# Side-chain replacements in a minibinder for a Hoeflea SRPBCC protein

A helical tryptophan marks the binding site on the target, an SRPBCC family protein from Hoeflea. Around it, helix, strands and loops present a mixture of hydrophobic side chains and arginines.

Target sequence: MGSRNDAPRPSLKVFVNAAPVAVFSVLSDMENRASFLSSVRRVIKVQPLPVEAGTSVREKRAIGTVFSRSFRIVEYRPPDYIAFSQRWLGLPIRLEITLRDERGGTLVTAHVASYPMAALRPIVRLIAAHWLRQWENDLSDIKRHVEPRANPAWREKLQDRQSSGPSGGSRRPSK

Starting minibinder, 66 residues: MLRILSIEKLPDGKYRVTFQFSDGSRQYVDIPEEDREMLRGAKIMAELLKKDPEKFGPIFEKMMLA

All structures and outcomes here come from computation, not from binding measurements.

At the start, the binder's second helix meets that tryptophan, W131, along with target W88 and I127. Its first helix faces target R121 to L126, and its strands reach H130 and R133. Replacements are always in the binder, and residues numbered above 66 always belong to the target. Each mutant is compared with the template, the best design so far.

## The first helix and the strand beside R133

With E37M+A42Q+A66Q, predicted affinity falls sharply. The binder adopts another pose, losing the salt bridge from E37 to R121 and the backbone hydrogen bonds from A66 to R69 and Q86. Its new Q42 bonds to the L89 backbone and rests against L91, apparently too little compensation.

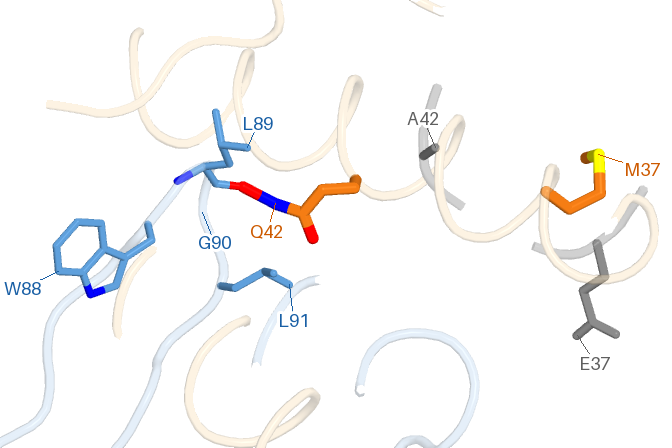
A42Q and E37M near target W88, L89 and L91, with the old binder overlaid on the new pose, old side chains gray, new ones orange and target residues blue. Throughout, dashed lines are the polar contacts of just the one model drawn; the text goes by what most predictions agree on, which may be fewer bonds.

R36K+M38S+L39I leaves the prediction essentially unchanged. Binder S38 still touches R125 but gives up methionine's reach to L126 and A129, while positions 36 and 39 make no lasting contact. Binder R40, A42 and I44 gain packing on P122 or L126, which may offset the loss. The template stays.

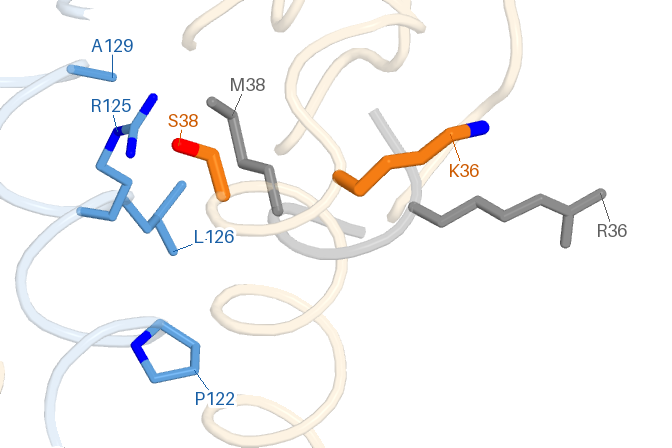
M38S and R36K, with target P122, R125, L126 and A129.

Y28L+R40F+I44H comes out far behind in the prediction. In the template, Y28 lies against R133 and hydrogen-bonds to it, and I44 meets I123. Removing the aromatic ring or making a hydrophobic contact polar could be costly, but the mutant cannot be placed reliably enough to tell.

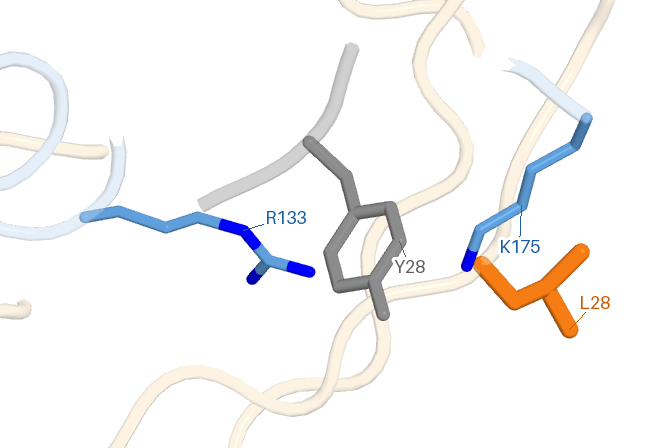
Y28L overlaid on the template's pose, with target R133 and K175.

For Y28E+M64T, the predicted effect is negative. Binder E28 keeps only a backbone hydrogen bond to R133, despite its complementary charge. Binder T64 loses methionine's packing against I127 and H130 and the backbone bond to W131. Reduced coverage of the target helix at either position could explain the decline.

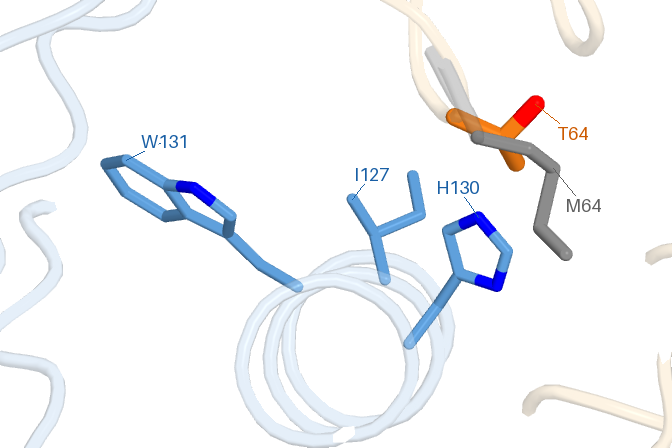
M64T beside target I127, H130 and W131.

## The two helices and the C-terminus

E37P+F60R+A66D lowers predicted affinity greatly. The pose changes, and none of the three new residues holds a target contact. Proline may disturb the first helix, while the other replacements put charges where the binder had met hydrophobic I123 and W88.

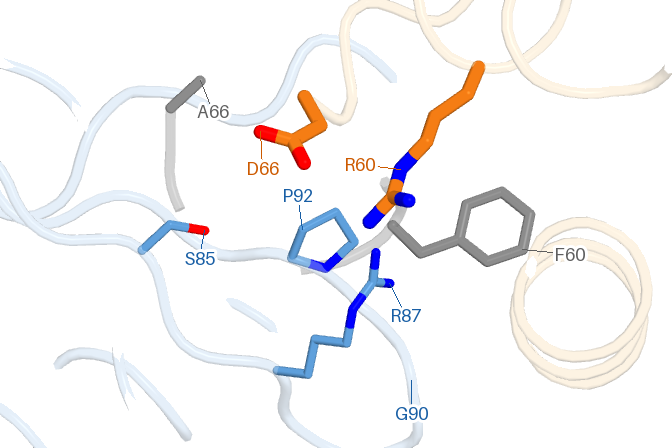
A66D and F60R with target S85, R87, G90 and P92, the old binder overlaid on the new pose.

The predicted effect of Y28S+I59L+M63R is strongly negative, and no dependable pose emerges. Binder M63 had nestled among W88, L89 and I127, a nonpolar setting that probably suits arginine poorly. The tyrosine facing R133 is also gone, so the cause remains open.

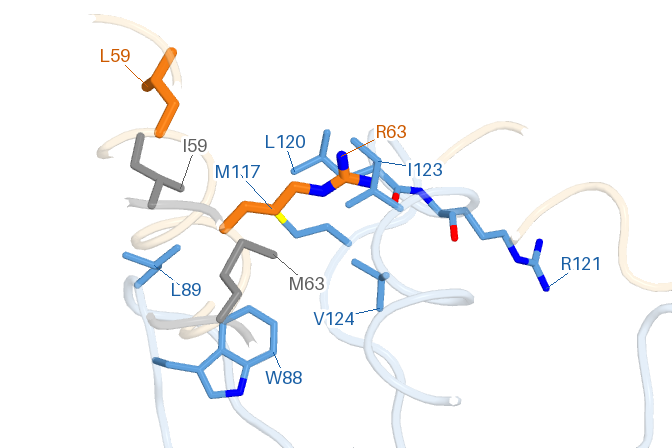
M63R and I59L overlaid on the template's pose, near target W88, L89 and I123.

D23N+M45R+A66I also falls far behind in the prediction, with its placement uncertain. Template D23 bonds to the backbone of target G64, and M45 grazes I123 and L126. A charge beside those hydrophobic residues, or a branched side chain at the binder's terminus, may fit badly.

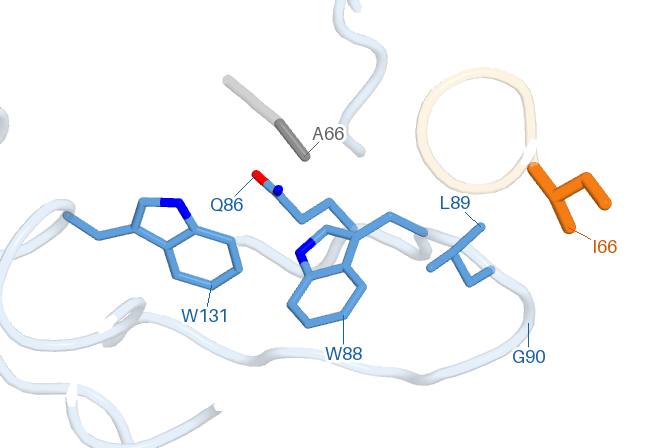
A66I overlaid on the template's pose, near target Q86, W88 and W131.

Predicted affinity drops steeply with E37I+G41F. Binder G41 sits close to P122, I123 and L126, where a phenyl ring may lack room, and I37 removes an acid beside R121 and R125. Without a trustworthy pose, both explanations are tentative.

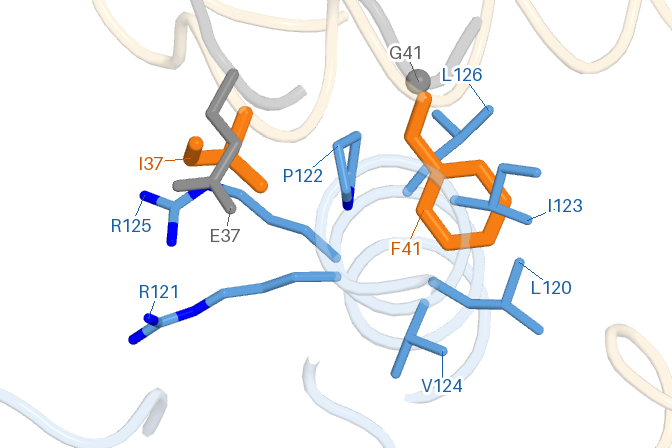
E37I and G41F overlaid on the template's pose, along target L120 to L126.

M38A+A66L comes out level in the prediction and is not kept. Binder L66 retains the contact with W88 and the backbone bond to Q86, but not the bond to R69. Binder A38 touches only R125. As in the serine mutant, the salt bridge from binder E37 to R121 disappears at no net cost, suggesting that it is dispensable.

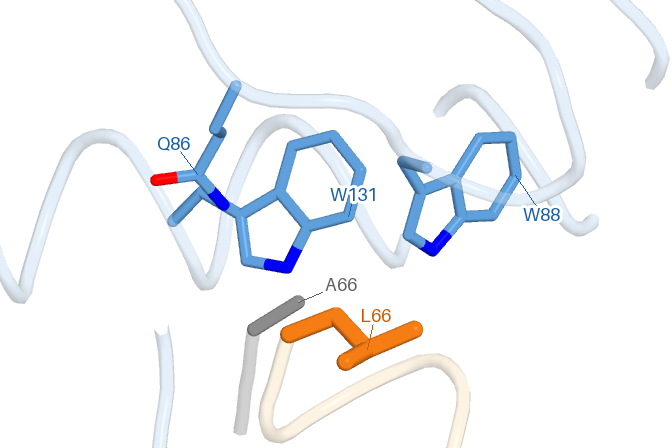
A66L beside target Q86, W88 and W131.

## Contacts around L126 and W131

I31L+E61N has a large negative predicted effect. In the template, I31 packs against L126 and E61 against F67. The mutant has no reliable pose, and the old contacts do not explain so large a response to modest replacements.

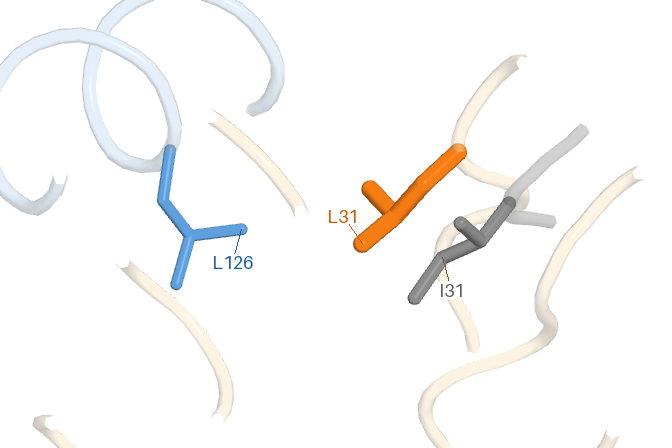
I31L beside target L126.

With M38A+M63L+A66F, predicted affinity rises, and this mutant becomes the template. Where alanine touched W88, binder F66 reaches F71, F84, L95 and W131, and its backbone bonds to R69 and W135. Binder L63 keeps L89, I127 and the backbone bond to W131, exchanging W88 for L91.

Because M38A also appears in the neutral M38A+A66L mutant, the gain probably comes from position 63, position 66 or both. An aromatic ring filling hydrophobic space between the target's strands and helix is a plausible reason, though no mutant separates it from M63L.

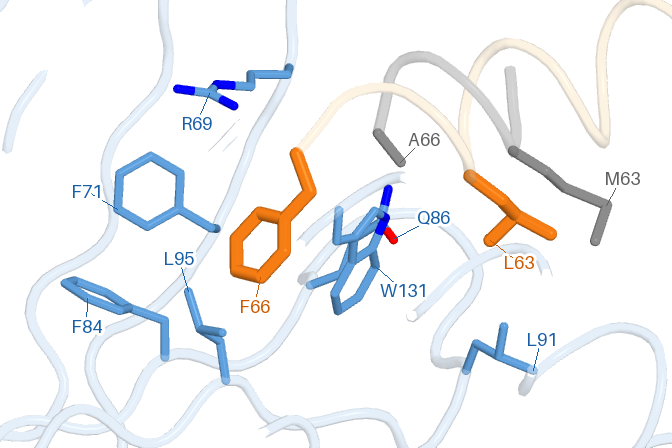
A66F and M63L among target F71, F84, L91, L95 and W131.

## The third strand and the helical face

Y28L+F60M comes out behind the new template in the prediction. Binder M60 preserves the contact with I123, whereas L28 loses both the packing and the hydrogen bond to R133. Binder Q27 also loses its bond to H130. These changes point toward the strand, without excluding a cost from F60M.

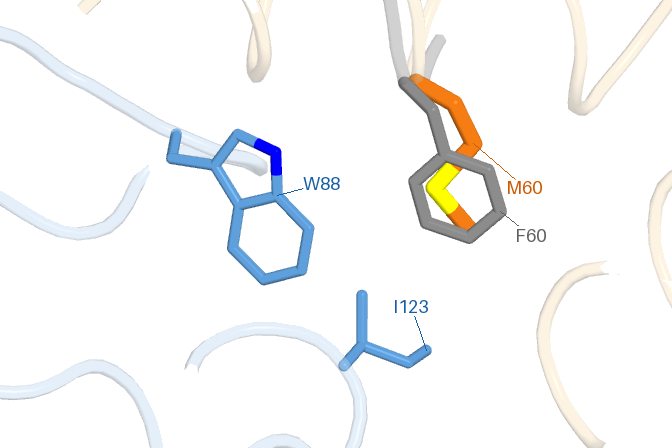
F60M beside target W88 and I123.

For Y28K+R36H+L48Y, predicted affinity falls markedly. Binder K28 scarcely reaches R133 and brings a like charge near it, which may be unfavorable. Binder Y48 gains packing on I123 and H36 makes no steady contact, while Q27 loses its bond to H130 and E61 leaves F67.

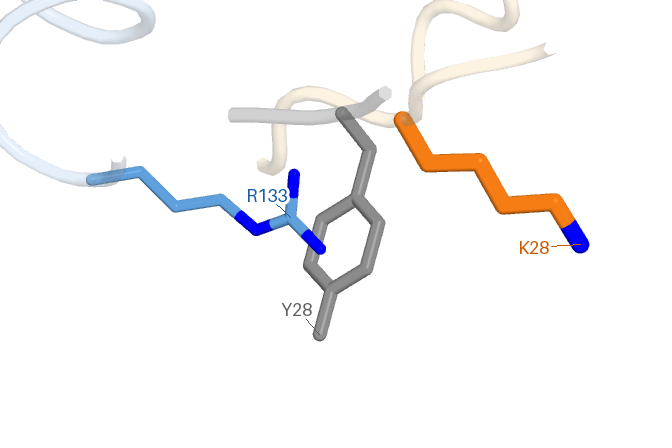
Y28K beside target R133.

K14R+Q27S has a positive predicted effect, and both replacements are carried forward. Binder S27 keeps the hydrogen bond to H130 and now packs against it too. Nearby, binder F21 gains contact with target I63, and binder D23 bonds to the side chain and backbone of target T65, although some contacts elsewhere lapse. The shorter serine may let the strands settle closer. Binder R14 has no steady partner on the target, but an indirect contribution is possible.

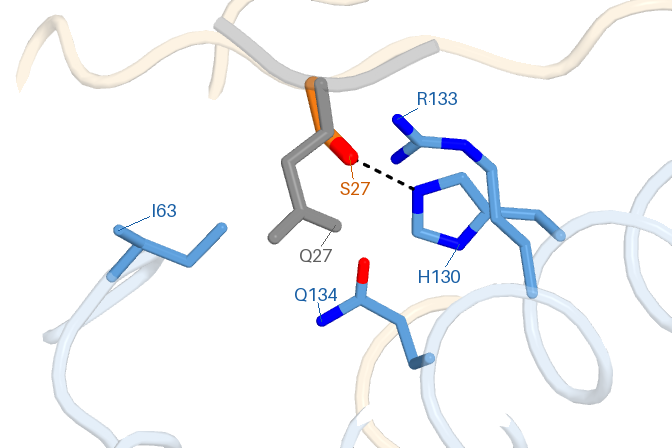
Q27S with target I63, H130, R133 and Q134.

A38E+P58N lowers predicted affinity. Binder E38 touches R125, as alanine did, without forming a salt bridge, and position 58 still only brushes F67. These local contacts explain little. The cost may lie farther away, where binder D23 loses its bonds to target T65 and binder S22 leaves target V66.

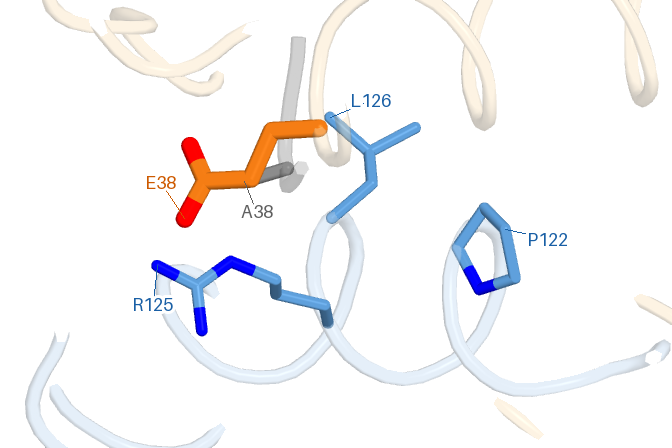
A38E near target P122, R125 and L126.

## The whole interface

The best design carries K14R+Q27S+M38A+M63L+A66F and comes out far ahead of the start in the prediction.

Final sequence: MLRILSIEKLPDGRYRVTFQFSDGSRSYVDIPEEDREALRGAKIMAELLKKDPEKFGPIFEKLMLF

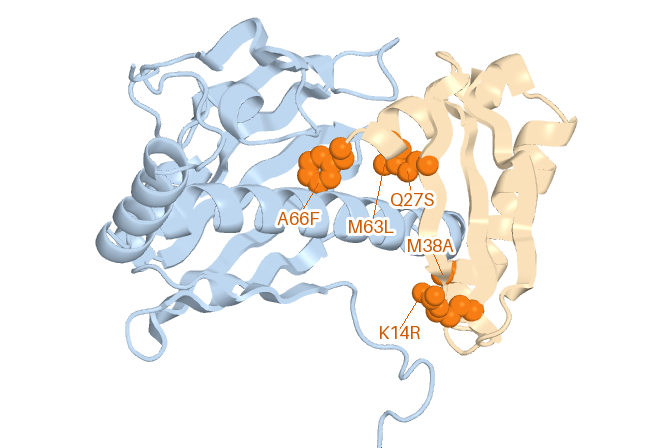
The final complex, with the target pale blue, the binder pale orange and side chains that differ from the start as orange spheres.

The predictions favor a hydrophobic C-terminal segment on the binder. F66 lies against W131, I93 and L95, L63 meets W88, I127 and W131, and M64 covers I127 and H130. Along the binder's strands and their connecting loop, they favor a small polar S27 at H130, an aromatic Y28 at R133, and D23 hydrogen-bonded to target G64 and T65. Binder F19, I31, I44 and F60 supply nonpolar cover for I123 and L126, while acidic D35 and E37 face R125. Position 38 tolerates a small side chain.

The predictions disfavor every mutant that replaces binder Y28 or E37, as well as those with a bulky residue at 41 or a new charge at 38, 45, 60, 63 or 66. Since replacements always come in groups, these are patterns to be cautious of, and the cost of each alone remains unknown.